Antibody mutations against a bacterial BRCT domain-containing protein

The target was a bacterial BRCT domain-containing protein, or possibly a single domain of it. The antibody Fv was modelled on a mostly helical site and an adjoining loop, a surface that mixes hydrophobic and charged side chains. The structures were predicted, and every verdict on binding was computed from them rather than measured.

Target sequence: MNIRIQNFGENLLNRPSGREAFLMAKAYIFKDIKPTEEIVLDFEEIKVMTPSWLDEFITGIKTEFNNELKYINTENPSVSASLKTILV

Starting antibody: VH: QVQLVQSGAEVKKPGSSVKVSCKASGGTFSNYVYSWVRQAPGQGLEYLGWIFLLLDVIKYNEKFKGRVTITADKSTSTAYMELSSLRSEDTAVYYCARSDVGSGPTGISLDYWGQGTMVTVSS VL: DVVMTQSPLSLPVTLGQPASISCRSSQSLVDSYGNTVLYWFQQRPGQSPRRLIYKASNRSSGVPDRFSGSGSGTDFTLKISRVEAEDVGVYYCMQTVRFIPTFGQGTKLEIK

Backbone model:
């Protein structure tokens, strides 16, 4: 399944909004996900993102779901830096 | 003020399709979940599906898979439900309803309801 | 599929007396956030449904305090402390623990 991160919009800058984005994704996207489905995080058209926002979102997924994560369209400098920070 | 105004009553023949509209006012249209629920005469409530434009998500009741299409037009703040291959048992009042997301991630709460649209399927 | 079972299906009641409607689910309505995702709706004759109770026990705005919801897990109750003439209608419980909600059969409340 493909998740367009830009859909969470203007609140990509802090930990509370990252947590809220995860909770929304859980409620409307992940609720009945099959264990064999791949979760693809799509960073197309992201203007700015922080490591704190991304850490909350990804940690939520990894804590509650065993699905494989993939990352696409990650060329934005803030996205790339954030992924580098939290995936090490 | 939140208002959901639905299109008028329709009389249809078996095998045809119906498309019901739900024009919403109050708040930013794409930020809410719009649901479709029907009620056959003298019967209970039956869920058809919902759309959430903010996250690009549409969910359908499997009972209606292949016959129900839910769409929305952000520019006119209007949600649509189309039911194809109509049968006499599809005779019902069709409601749209809006769920507000901001009181926690519980999903569907059906906070506001349209006035209903009577669809009669008869030969 | 989550099956919602209401009892009674018909509830004649004397004005001013209490009324109680039961709703039982085939599985727990506690979601992964710890919320109890059980809702109550009222449908007066000829009207659209109206939400009375959200998350098992919270009254919606504009709902009189004679209405209360309680219960947890799989067993839930809607109570009306003193029934008034305007309370005539059909009452539905609804779950949202799955993507597609399901309703109970409805309980028709009538004045006797």

Numbering runs sequentially along each chain, and antibody residues are labelled heavy or light. In the starting model, heavy Val33, Trp50, Phe52, Leu55 and Val101 surrounded target Tyr28, while the light chain lay along target residues from Leu23 to Asp32. Each mutant was built on, and compared with, the working design, meaning the best one up to that point.

Light Y33F, in CDR-L1, improved the modelled interface. The tyrosine had hydrogen-bonded to the backbone of target Leu23 and Ala27 and rested against Leu23 and Lys26. Phenylalanine gave up those bonds and packed against all three residues, while heavy Trp50 lost contact with target Tyr28. The hydroxyl's bonds may not have repaid the cost of taking it out of water. This mutant became the working design.

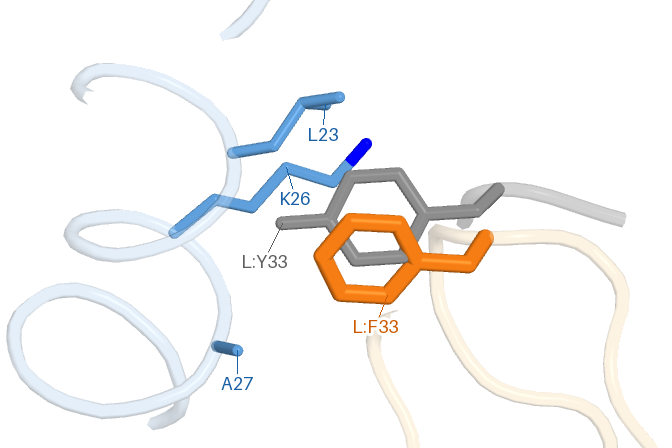
Light Y33F, with the old side chain in gray, the new one in orange, and target Leu23, Lys26 and Ala27 in blue. The close-ups each come from a single predicted structure, whose polar contacts are dashed; a bond that most other predictions lack is treated as absent in the text.

Light F99H, in CDR-L3, left the modelled interface about as good as before. Histidine lost the phenylalanine's contacts with target Tyr28 and Ile29, kept those with Lys31 and Asp32, and added a hydrogen bond to Asp32. Heavy Trp50 and Val57 picked up contacts with target Tyr28 and Ile29, respectively, which perhaps offset the loss. The mutation was not kept.

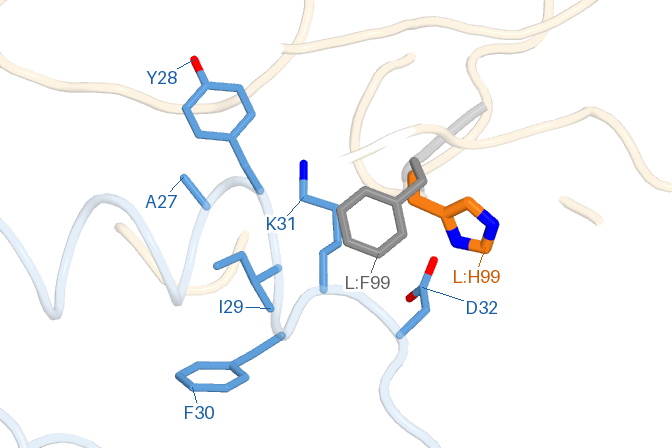
Light F99H beside target residues Ala27 through Asp32.

Heavy G107K, in CDR-H3, was strongly disfavored by the calculation. The glycine's backbone had hydrogen-bonded to target Tyr28, and with lysine the antibody could not be placed reliably. Glycine fits tight spaces and allows unusual backbone angles, so a long, charged side chain may have crowded the site or distorted the loop.

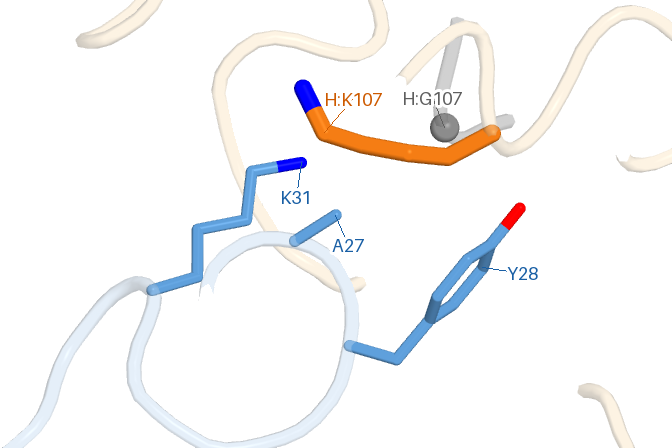
Heavy G107K with target Ala27, Tyr28 and Lys31.

With heavy F52H, in CDR-H2, the modelled interface deteriorated sharply. Phenylalanine had lain against target Met24 and Tyr28, and the mutant gave no trustworthy pose from which to read new contacts. Histidine's smaller, more polar ring was probably a poor partner for those largely nonpolar side chains.

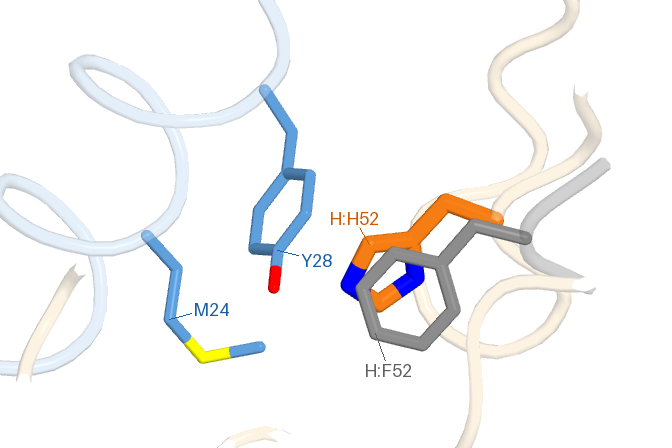
Heavy F52H with target Met24 and Tyr28.

Heavy L55W, in the same loop, also caused a large deterioration in the model. Leucine had nestled among target Phe8, Met24, Tyr28 and Ile29, with its backbone hydrogen-bonded to Asn7. The mutant's placement was uncertain, but tryptophan may simply have been too bulky for that hydrophobic patch.

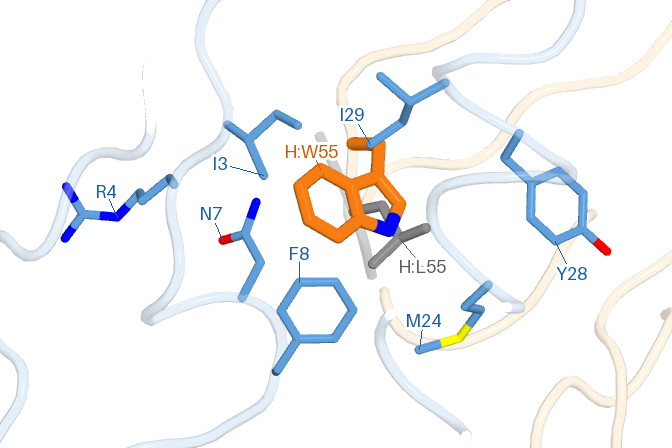
Heavy L55W among target residues including Asn7, Phe8, Met24, Tyr28 and Ile29.

Heavy L55H was heavily disfavored by the calculation too, and no dependable complex emerged. Histidine is much smaller than tryptophan, so bulk alone seemed an incomplete explanation. Together, the two mutants suggested that the patch suited both the branched shape and the nonpolar character of leucine. The working design still carried only light Y33F.

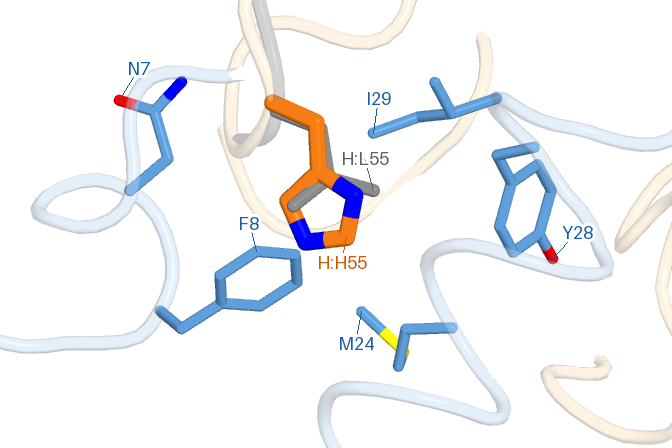
Heavy L55H laid onto the earlier design's pose, with target Asn7, Phe8, Met24, Tyr28 and Ile29.

The double mutant heavy D56Q/light F99D was favored by the calculation. In CDR-H2, heavy Gln56 rested against target Asn7, where aspartate had made a hydrogen bond. Light Asp99 kept the packing and backbone hydrogen bond with target Asp32 but lost the contacts with Tyr28, Ile29 and Lys31, and heavy Trp50 returned to target Tyr28. The new aspartate also brought a negative charge close to that of target Asp32, normally a penalty. The contacts did not readily explain the gain, and this mutant alone could not assign it to either mutation. Both entered the working design.

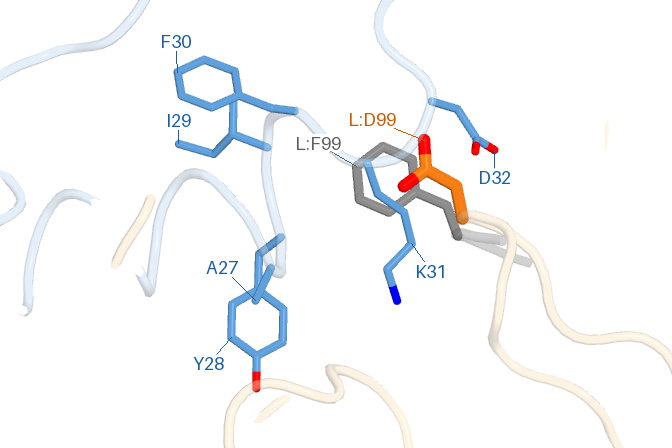
Light F99D beside target residues Ala27 through Asp32.

Heavy Q56D/V101T made little difference to the calculation. Heavy Asp56 recovered its hydrogen bond to target Asn7. In CDR-H3, valine had touched target Met24 and Tyr28, whereas the similarly sized but more polar threonine touched only Tyr28. The mutations could each have been neutral or could have cancelled out, and neither was kept.

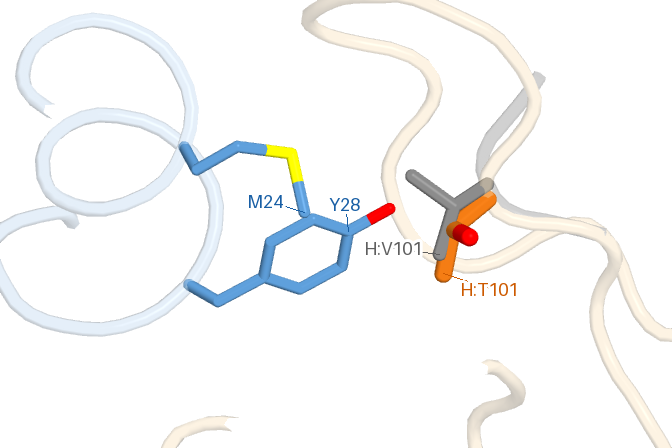
Heavy V101T with target Met24 and Tyr28.

With heavy L54K, in CDR-H2, the modelled interface improved. Leucine had only grazed target Asn7 and Met24, and lysine merely brushed Asn7, so no new contact accounted for the result. A charged side chain may have been more comfortable than a greasy one at the rim of the interface. Heavy Lys54 was carried forward.

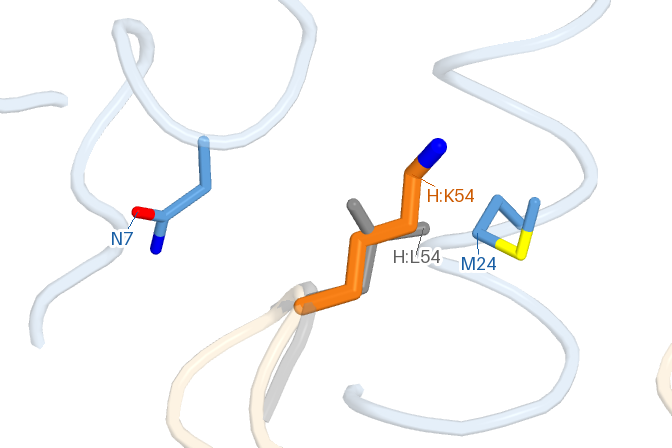
Heavy L54K with target Asn7 and Met24.

Light S32G, in CDR-L1, was neither favored nor disfavored to any clear degree. In the working design this residue hydrogen-bonded to target Lys26 through its backbone, and glycine did the same, suggesting that the side chain mattered little. Serine stayed.

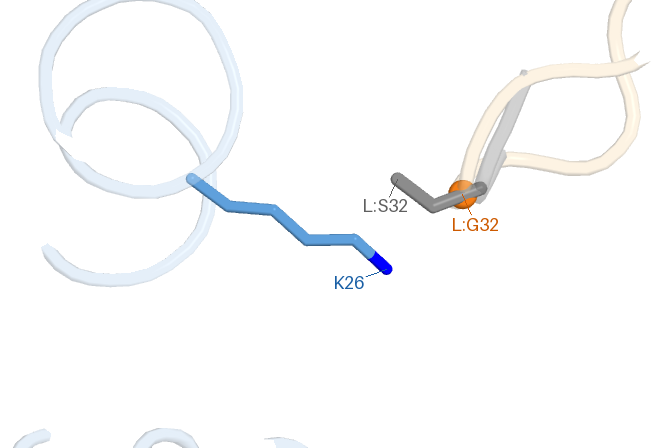
Light S32G with target Lys26.

Heavy K54L/light D99H made the modelled interface deteriorate. Heavy Leu54 resumed its glancing contacts with target Asn7 and Met24. Light His99 removed the like-charge pairing, kept the backbone bond to target Asp32 and added contact with Lys31. Undoing the favorable lysine plausibly contributed to the loss, but the histidine's share could not be separated out. The pair was dropped.

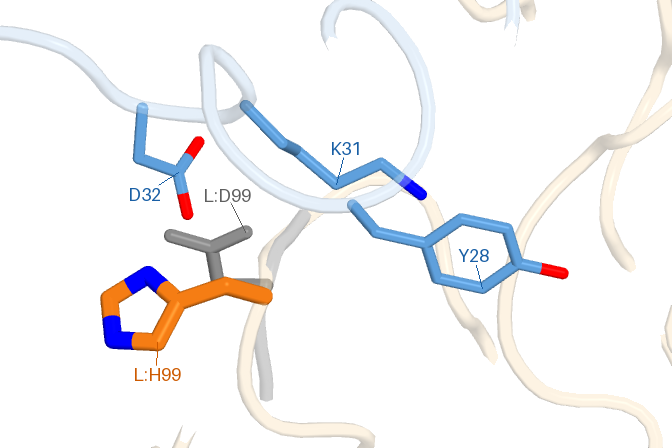
Light D99H with target Tyr28, Lys31 and Asp32.

Heavy K54S/light N35Q was strongly disfavored by the calculation. Heavy Ser54 lost the lysine's faint contact with target Asn7, and light position 35, in CDR-L1, had no consistent contact with the target before or after. Even so, the antibody shifted on the target. An indirect effect on loop shape was possible, though the contacts revealed neither the cause nor the mutation responsible.

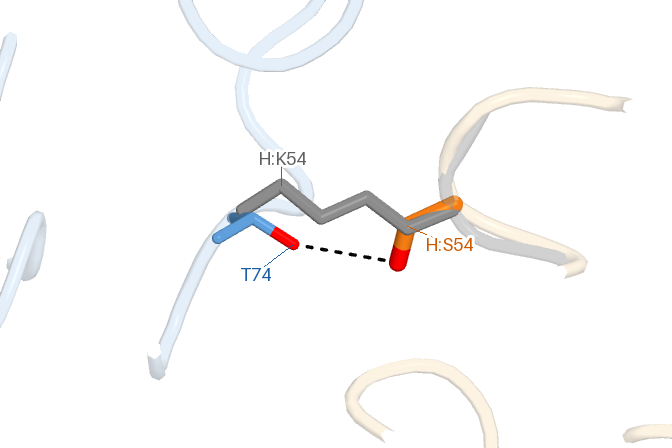
Heavy K54S with target Thr74, the old antibody laid onto the new pose.

Heavy L55H, tried again on the updated working design, once more made the modelled interface deteriorate severely. Leucine had still been seated among target Phe8, Met24, Tyr28 and Ile29, and histidine again left the pose unresolved. The neighboring heavy Lys54 and Gln56 had evidently not made histidine acceptable there.

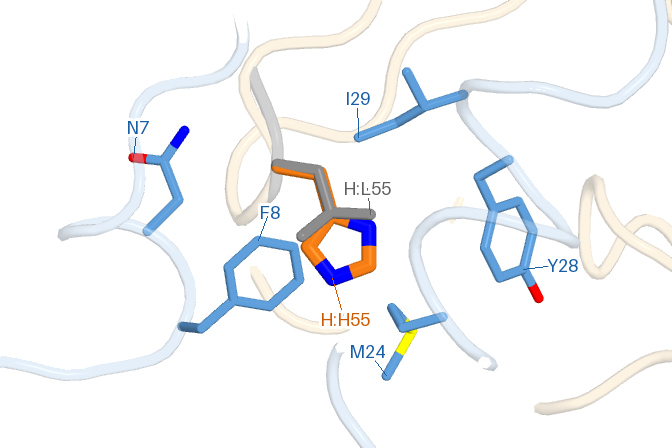
Heavy L55H overlaid on the earlier design's pose, with target Asn7, Phe8, Met24, Tyr28 and Ile29.

Heavy G107I was disfavored by the calculation. The glycine's backbone hydrogen bond to target Tyr28 disappeared, and isoleucine made only marginal contact in its place. Since both a charged and a hydrophobic replacement had lost ground, glycine's small size or backbone freedom was probably what mattered.

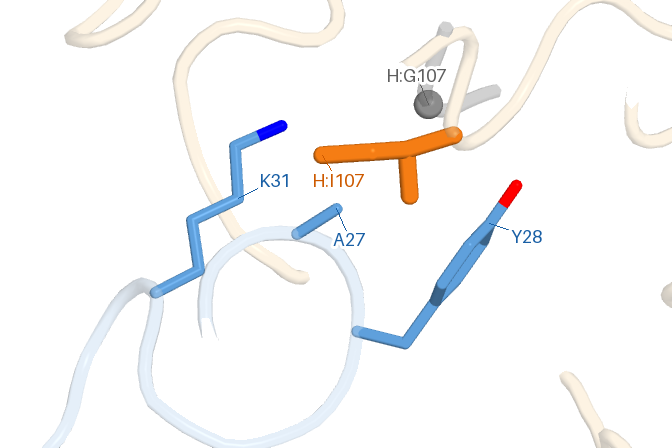
Heavy G107I with target Ala27, Tyr28 and Lys31.

When light D99F restored the starting residue, the modelled interface deteriorated. Phenylalanine regained its contacts with target Tyr28, Ile29 and Lys31, kept the backbone bond to Asp32 and removed the like-charge pairing, all of which looked helpful. This single mutation showed that the calculation preferred aspartate to phenylalanine here, for a reason the contacts did not reveal. Light Asp99 stayed.

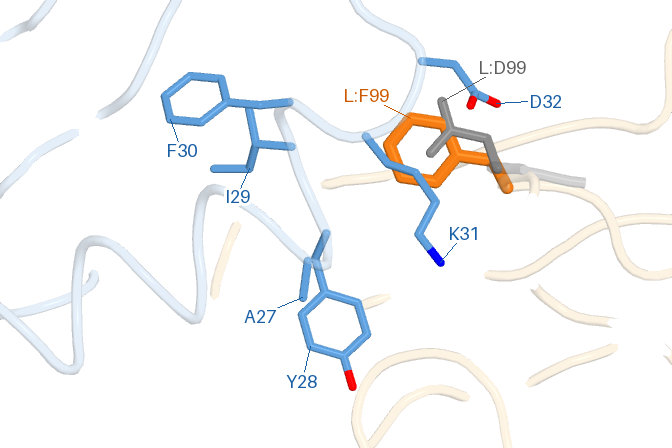
Light D99F beside target residues Ala27 through Asp32.

The best design of the series carried heavy L54K/D56Q and light Y33F/F99D. The calculation favored it over the start by a wide margin, and its interface was predicted with confidence.

Final antibody: VH: QVQLVQSGAEVKKPGSSVKVSCKASGGTFSNYVYSWVRQAPGQGLEYLGWIFLKLQVIKYNEKFKGRVTITADKSTSTAYMELSSLRSEDTAVYYCARSDVGSGPTGISLDYWGQGTMVTVSS VL: DVVMTQSPLSLPVTLGQPASISCRSSQSLVDSFGNTVLYWFQQRPGQSPRRLIYKASNRSSGVPDRFSGSGSGTDFTLKISRVEAEDVGVYYCMQTVRDIPTFGQGTKLEIK

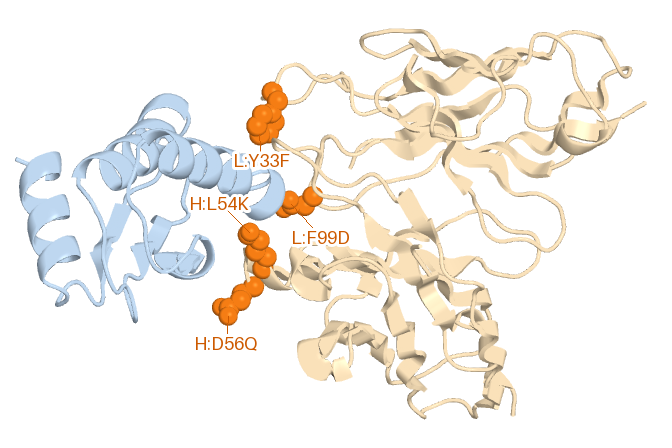
The whole final complex, with the target in pale blue, the antibody in pale orange, and side chains that differ from the start as orange spheres.

Against this target, the predictions favored a close, nonpolar fit around target Tyr28 and the nearby Phe8, Met24 and Ile29. That meant phenylalanine at heavy 52, leucine at heavy 55, and glycine at heavy 107 with its backbone bonded to target Tyr28. Heavy Val33, Trp50, Val57 and Val101 completed the patch, though none was mutated on its own. The changes to avoid were histidine at heavy 52 or 55, tryptophan at heavy 55, bulky side chains at heavy 107, and the combination heavy K54S/light N35Q.

Around that core, the predictions preferred phenylalanine to tyrosine at light 33, facing target Leu23, Lys26 and Ala27. They also preferred charged residues to the starting hydrophobic ones at two positions, lysine at heavy 54 and aspartate at light 99, even though both touched less of the target. Heavy 56 showed no clear preference between glutamine and aspartate, and light 32 accepted serine or glycine. The favored design also held the target's loop through a backbone bond from light Thr96 to target Lys31 and a salt bridge from light Arg98 to target Asp32.